# Nanobody design against a bacterial SRP54-type GTP-binding domain

The starting design was a 118-residue nanobody (VHH) modelled against a bacterial SRP54-type GTP-binding domain-containing protein. All structures and binding effects here came from computation, not experiment.

Target sequence: MVKYFLQNIKVVSDWSKGRYHVFVGITGQGKSSSLVKLASHLVIKEKKKIAIVSCDTYKVGASEQLKIFSQILNVPFACIKSASQWSALEQKLKHYDRVLVDLPGKSLKTPSEVDLLFRFIPPFASKSVHYVQSILSKDQEAFEVARRFQQIGFHDVIFTHLDEAHHFGLLYNFQKEFGVPLHSFGTGSKVPEDYEPATKERVVDLIFKLTERKSHGISATAF

Starting nanobody: QVQLVQSGGGLVQAGGSLRLSCAASVRLSSILLMGWYRQAPGKQRELVADITRYGSTYYADSGKGRFTISRDNAKNTVYLQMNRLKPEDTAVYYCHAGIPGREPSDAWGQGTQVTVSS

Predicted starting complex, target first:
Amino acid sequence: MVKYFLQNIKVVSDWSKGRYHVFVGITGQGKSSSLVKLASHLVIKEKKKIAIVSCDTYKVGASEQLKIFSQILNVPFACIKSASQWSALEQKLKHYDRVLVDLPGKSLKTPSEVDLLFRFIPPFASKSVHYVQSILSKDQEAFEVARRFQQIGFHDVIFTHLDEAHHFGLLYNFQKEFGVPLHSFGTGSKVPEDYEPATKERVVDLIFKLTERKSHGISATAF
Amino acid sequence: QVQLVQSGGGLVQAGGSLRLSCAASVRLSSILLMGWYRQAPGKQRELVADITRYGSTYYADSGKGRFTISRDNAKNTVYLQMNRLKPEDTAVYYCHAGIPGREPSDAWGQGTQVTVSS
Repeated sequence: MVKYFLQNIKVVSDWSKGRYHVFVGITGQGKSSSLVKLASHLVIKEKKKIAIVSCDTYKVGASEQLKIFSQILNVPFACIKSASQWSALEQKLKHYDRVLVDLPGKSLKTPSEVDLLFRFIPPFASKSVHYVQSILSKDQEAFEVARRFQQIGFHDVIFTHLDEAHHFGLLYNFQKEFGVPLHSFGTGSKVPEDYEPATKERVVDLIFKLTERKSHGISATAF
Repeated sequence: QVQLVQSGGGLVQAGGSLRLSCAASVRLSSILLMGWYRQAPGKQRELVADITRYGSTYYADSGKGRFTISRDNAKNTVYLQMNRLKPEDTAVYYCHAGIPGREPSDAWGQGTQVTVSS
């Protein structure tokens, strides 16, 4: 059983791969918190020069928290309102190692929302598109939303709210349904501490309760 | 690997018209976004126009009202009709495709020169 799961679980081999890191998902899934956690890790632990970009079309306040975070981390922040700004912005940021991009939290229920969101994805080859998913969602609801995001595509999935969960089967079931590797886990509210790269061993431990985690309230449950 | 083959372009007098074509190696239904960028000497590559799989179009201000993007699914081809051309439109034009899926990616055409003489 465990050996079968280890063979069938895929995780990204390099979670910092790609110049552009684009975060997609609906509101309430921990998209912006995942961005700030990865940004903190890249600057503090990996000593990367990074920039943060918010793609806010009309929402006041959505980008203000990211701007404040960028000031605390002492990294450049830009807000773009049109996809046409990418070429000029890329030229200004060419000396930075990574660019983290927060897309609007659209539900993608309409073709116009799909068109809007996809146009904000940088047209540059070196990118990773991260789909952000709360582990607290029921499987069918998570699958319905993620199928809408397949219209634009994503390279991997970030799971959040692991500290609040009692069941972890979605880690495996989502990957089986969509065929994408796991990128990382959000494990609480602390930045950057409550964030970890996905590992096969960690997924198996969570699902099968091979290591009890009473300090975090995390437990694994069979599917 | 999506490949984009461009055709059209060339030399035209101001006020004239050109039509650029971009043929994809796959069905257009598998490409979410296609369009054109242009790059004049010493300038950055800039978006000119694009069209989604769903038919929604975008035009940069520089060409709005003069340029029309369209798609022909039967020919796997996207067209840029450029009317009332100005010397400022002189650039290399690059076709772009945004490809969705498990590994979202971009494809670029080889580039075609458009020269507008005054």

Residues are numbered sequentially along each chain, not by an antibody scheme. The nanobody's CDR1 leucines, L32 and L33, rested against F118 on a target helix, while CDR2 engaged that helix's charged residues, D115 and R119. CDR3 ran past the target's I152 to H155, and its D106 formed a salt bridge with target K127. Framework residues met the target at S84, S87, A88 and P123.

Each step edited the parent sequence, meaning the best design so far. Edits always refer to the nanobody.

## 1. L32I/T52Y/R53H

L32I/T52Y/R53H scored far below the starting design. L32 had packed against target V114, F118 and I152, T52 had hydrogen-bonded to D115, and R53 had grazed Q151. The variant could not be placed on the target with confidence, so its contacts offered no explanation. The parent stayed unchanged.

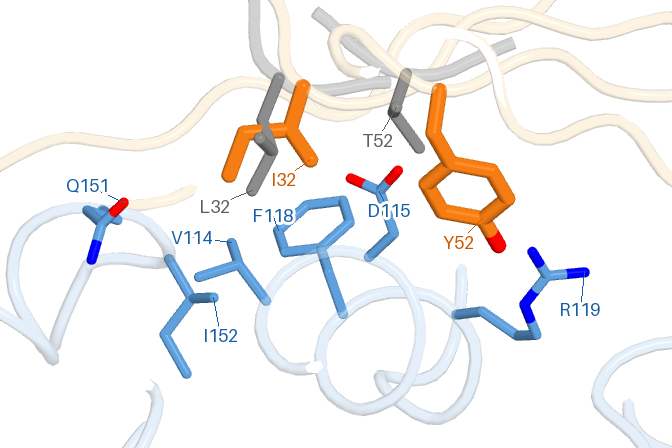
L32I and T52Y near target D115, F118 and I152, with old side chains gray, new ones orange and target residues blue. Each close-up shows one of several predicted models, with close polar atoms joined by dashes; the text counts only contacts that most of the models share.

## 2. S56D/I99Y/E103G

S56D/I99Y/E103G was expected to help binding and became the parent sequence. In CDR2, D56 kept a backbone hydrogen bond to target R119 and replaced serine's other hydrogen bond with a salt bridge, a natural pairing for arginine. The nanobody's R53 also gained a salt bridge to D115, as T52 lost its hydrogen bond there. In CDR3, position 99 still only brushed F118, and G103 gave up packing on H155. Better charge pairing plausibly contributed, though no edit was isolated.

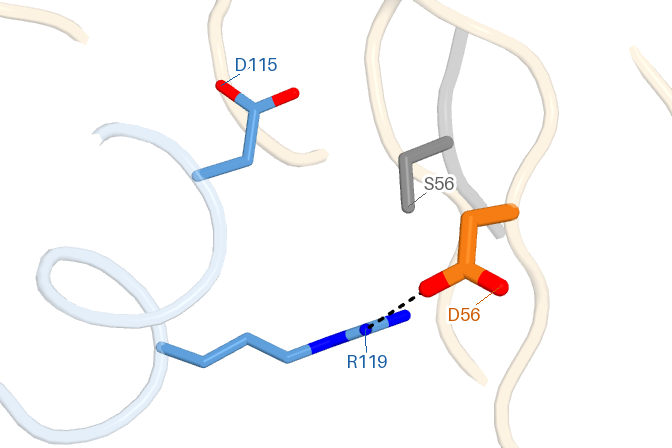
S56D beside target D115 and R119.

## 3. Y54S/Y58D/P100G

Y54S/Y58D/P100G scored above the parent and was carried forward. S54 traded tyrosine's packing on target P111 and D115 for a backbone hydrogen bond to D115. Position 58 left S84 and hydrogen-bonded to S82, while G100 lost proline's packing on I152. These bulky or rigid side chains appeared dispensable, but the contacts did not explain the gain.

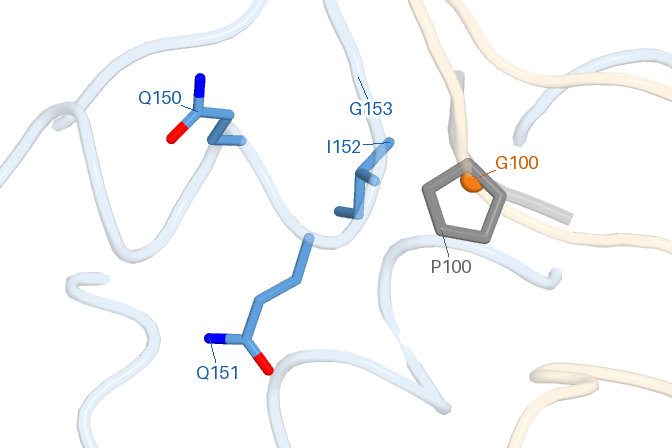
P100G beside target Q150 through G153.

## 4. R53F/R102F

R53F/R102F was expected to hurt binding and was dropped. R53 had packed on target D115 and paired with its charge, whereas F53 found no lasting contact. F102 packed on Q151, I152 and G153, where arginine had only skimmed the nearby loop. The lost salt bridge may have outweighed this new packing.

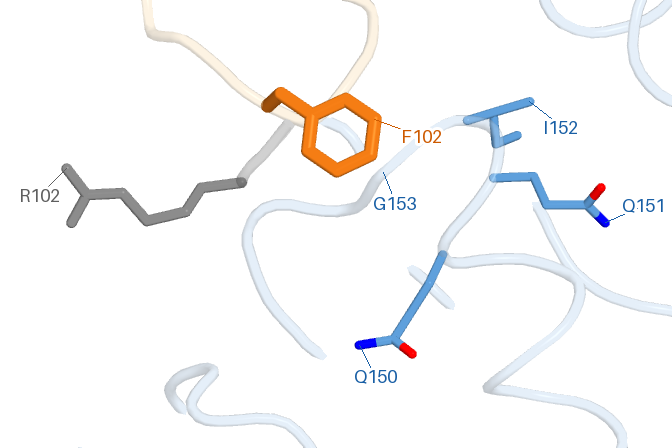
R102F beside target Q150 through G153.

## 5. L32H/G98A

L32H/G98A scored above the parent and replaced it. H32 stayed on target F118 but exchanged I152 for D115, and histidine's polar ring may suit that border between aromatic and acidic residues. In CDR3, A98's added methyl group turned a glancing contact with F118 into packing. The nanobody's P104 shifted from F118 and G153 onto I152, and S54 lost its bond to D115. Either edit could have driven the gain.

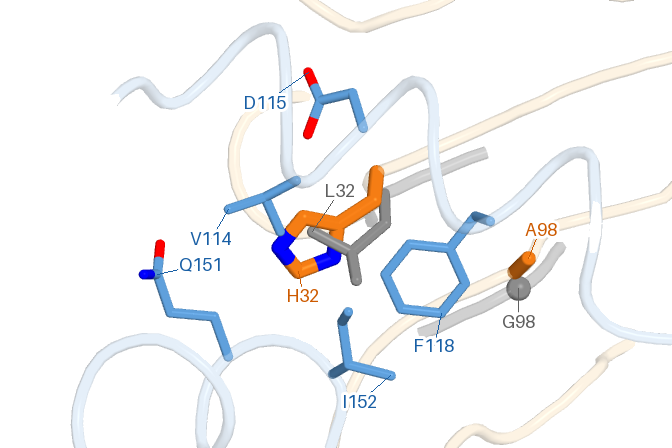
L32H and G98A around target D115, F118 and I152.

## 6. H32L/R53Y/T57D

H32L/R53Y/T57D was expected to hurt binding badly, so the parent stood. Restoring leucine moved position 32 from target D115 back to I152. Y53 made no stable contact, forfeiting arginine's salt bridge and backbone hydrogen bond to D115. D57, like threonine, hardly reached R119. New hydrogen bonds from T52 and S54 to D115 did not rescue the design, suggesting that this aspartate favored a charged partner.

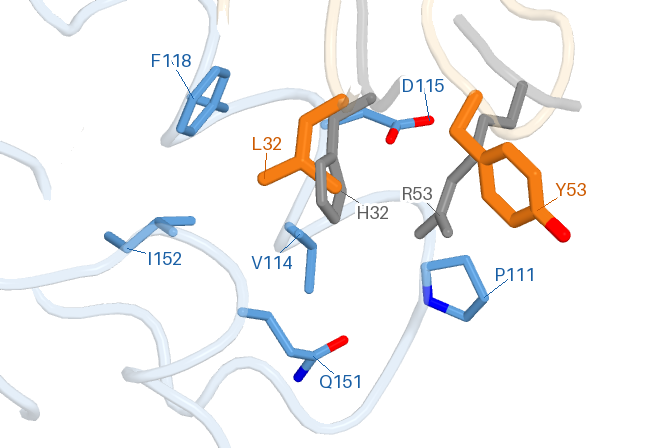
H32L and R53Y around target D115, F118 and I152.

## 7. H32K/G103P

H32K/G103P scored below the parent and was set aside. Despite its positive charge, K32 packed on target V114 and F118 and lost D115. P103 only grazed H155. Nearby, the nanobody's R102 lost a backbone-to-backbone hydrogen bond with F154, and P104 moved from I121 and K127 toward G153, F154 and H155. Proline's constrained backbone may have displaced the loop.

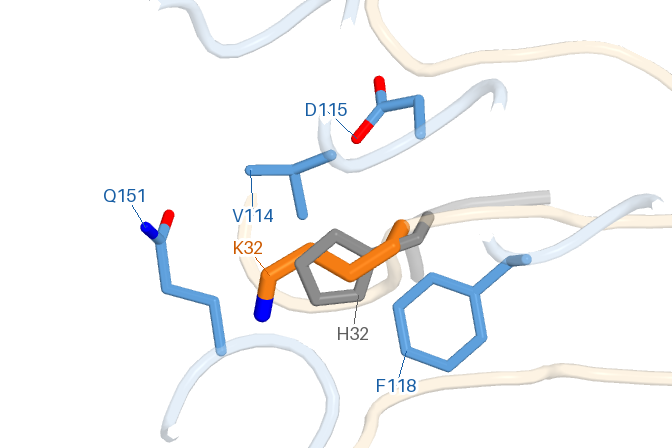
H32K beside target V114, D115 and F118.

## 8. L33Y/Y99W/G100Y

With L33Y/Y99W/G100Y, the design scored far below the parent, which was retained. L33 had packed on target F118 and R119, while Y99 and G100 had lightly touched F118. No reliable binding arrangement emerged. Enlarging all these side chains might have crowded the helix, but there were no contacts to confirm it.

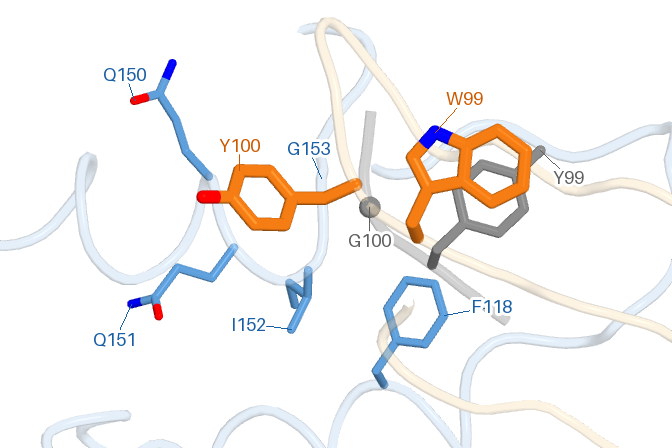
G100Y and Y99W near target F118, Q151 and I152.

## 9. L33Y/T52Y/D106M

L33Y/T52Y/D106M was expected to hurt binding severely and was discarded. Y33 kept target F118 but lost R119, and the nanobody's D50 also stopped packing on R119. Y52 stayed on D115 and added packing and a hydrogen bond to that arginine. Uncharged M106 retained P123 but lost the K127 salt bridge. Both that loss and the rearrangement around R119 were plausible costs.

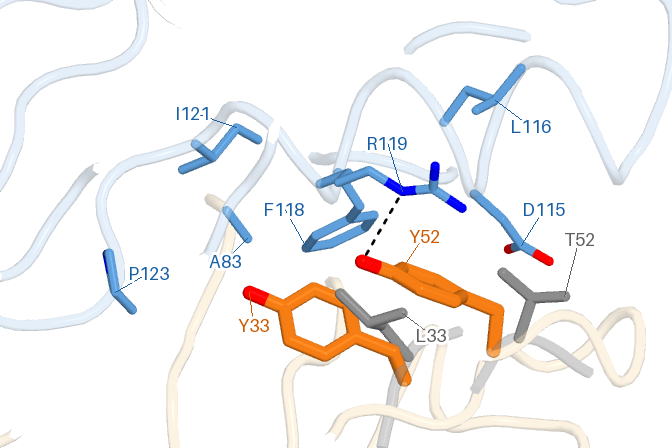
T52Y and L33Y around target D115, F118 and R119.

## 10. D50Y/R102M/P104I

D50Y/R102M/P104I scored well below the parent and was not kept. Y50 packed on and hydrogen-bonded to target R119, but neither it nor D56 retained a salt bridge there. M102 exchanged the backbone bond to F154 for one to H155, and I104 traded I152 for F118. Leaving R119 without its acidic partners was a likely cause.

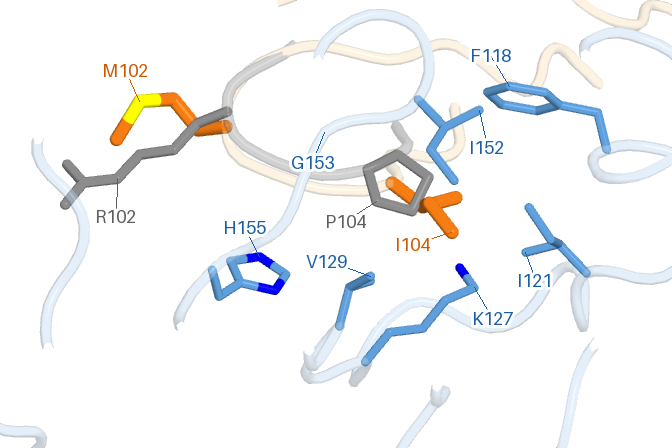
P104I and R102M near target F118, K127, I152 and H155.

## 11. L33F/G100A/G103E

For L33F/G100A/G103E, the change was expected to hurt binding greatly, leaving the parent in place. F33 still met target F118 and R119, while A100 gained packing on I152 and E103 on F154 and H155. However, the nanobody's H32, D50 and P104 lost packing on D115, R119 and K127, respectively. The larger residues may have unsettled their neighbors.

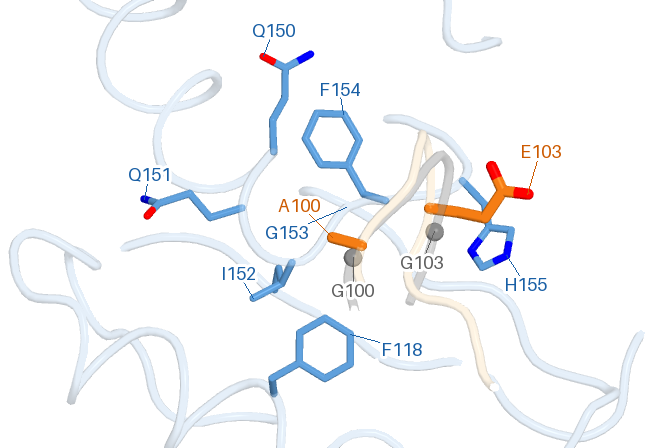
G103E and G100A beside target I152, F154 and H155.

## 12. L33V/G103V

L33V/G103V scored below the parent and went no further. The shorter V33 still packed on target F118 and R119. V103 added packing on H155, while neighboring P104 lost K127 and gained G153. These modest shifts did not clearly explain the decline.

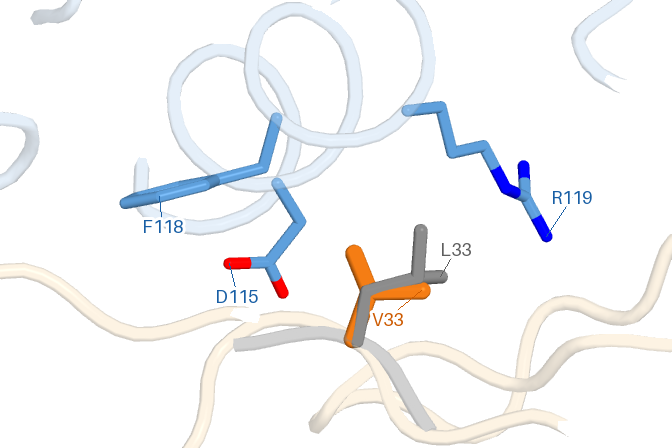
L33V beside target D115, F118 and R119.

## 13. H32M/G103W/P104M

H32M/G103W/P104M scored about level with the parent, which was kept. M32 matched histidine's packing on target D115 and F118, and W103 packed on H155. M104 preserved proline's contacts and added F118. It also made backbone hydrogen bonds with I152 and G153, perhaps helped by the amide hydrogen that proline lacks. These gains may have offset the loss of R102's bond to F154.

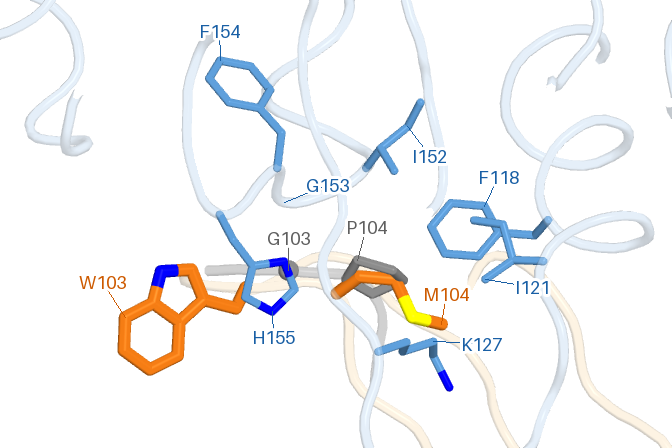
P104M and G103W near target F118, I152, G153 and H155.

## 14. D50Y/G103L

D50Y/G103L was expected to hurt binding sharply and was dropped. Y50 added packing on target A83 but again replaced the R119 salt bridge with a hydrogen bond, and D56 lost its backbone bond to R119. L103 packed on H155, while R102 lost its bond to F154 and P104 left I121. As in step 10, weakened pairing with R119 was a likely contributor.

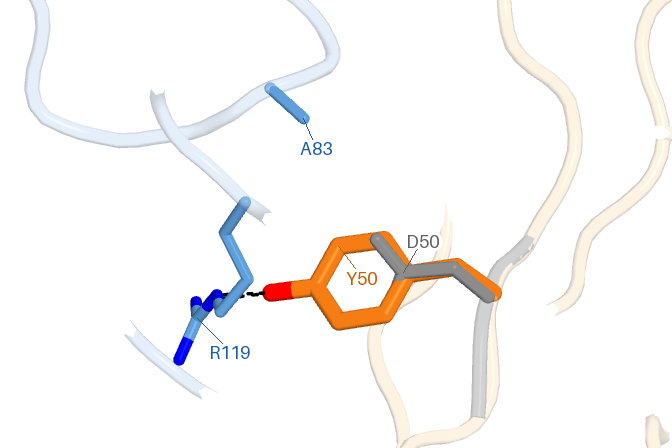
D50Y beside target A83 and R119.

## Final design

The best design came from step 5 and carried L32H/Y54S/S56D/Y58D/G98A/I99Y/P100G/E103G. It scored far above the start, with a confidently predicted interface.

Final nanobody: QVQLVQSGGGLVQAGGSLRLSCAASVRLSSIHLMGWYRQAPGKQRELVADITRSGDTDYADSGKGRFTISRDNAKNTVYLQMNRLKPEDTAVYYCHAAYGGRGPSDAWGQGTQVTVSS

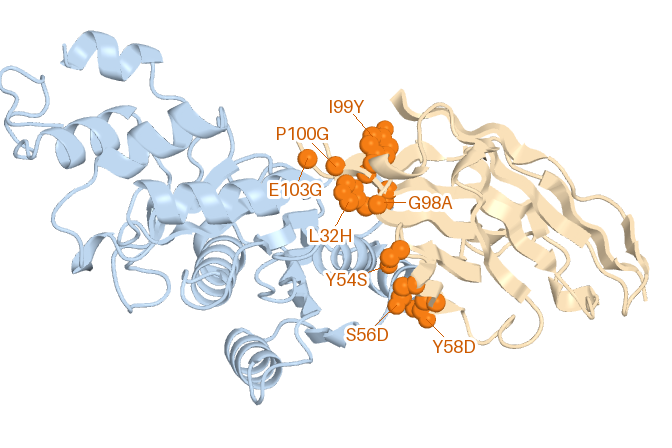
The final complex, with the target pale blue, the nanobody pale orange and side chains that differ from the start as orange spheres.

## What the target wants

The predictions favored complementary charges: nanobody D50 and D56 against target R119, R53 against D115, and D106 against K127. Edits were always combined, so individual preferences remain inferences.

Around target F118, they favored leucine at nanobody position 33, a small alanine at 98, and a residue at 32 that also reached D115, such as histidine or methionine. Proline or methionine at 104 suited the patch formed by target I121, K127, V129 and I152. Glycine served at 100 and 103, although tryptophan at 103 was tolerated alongside H32M/P104M. Framework contacts supported the interface, with Y37 on target P123, Q44 and R45 at S87, and L47 on A83 and S84.

The predictions argued against aromatic replacements at 33, 50, 52 and 53, and against giving up a salt bridge for extra packing.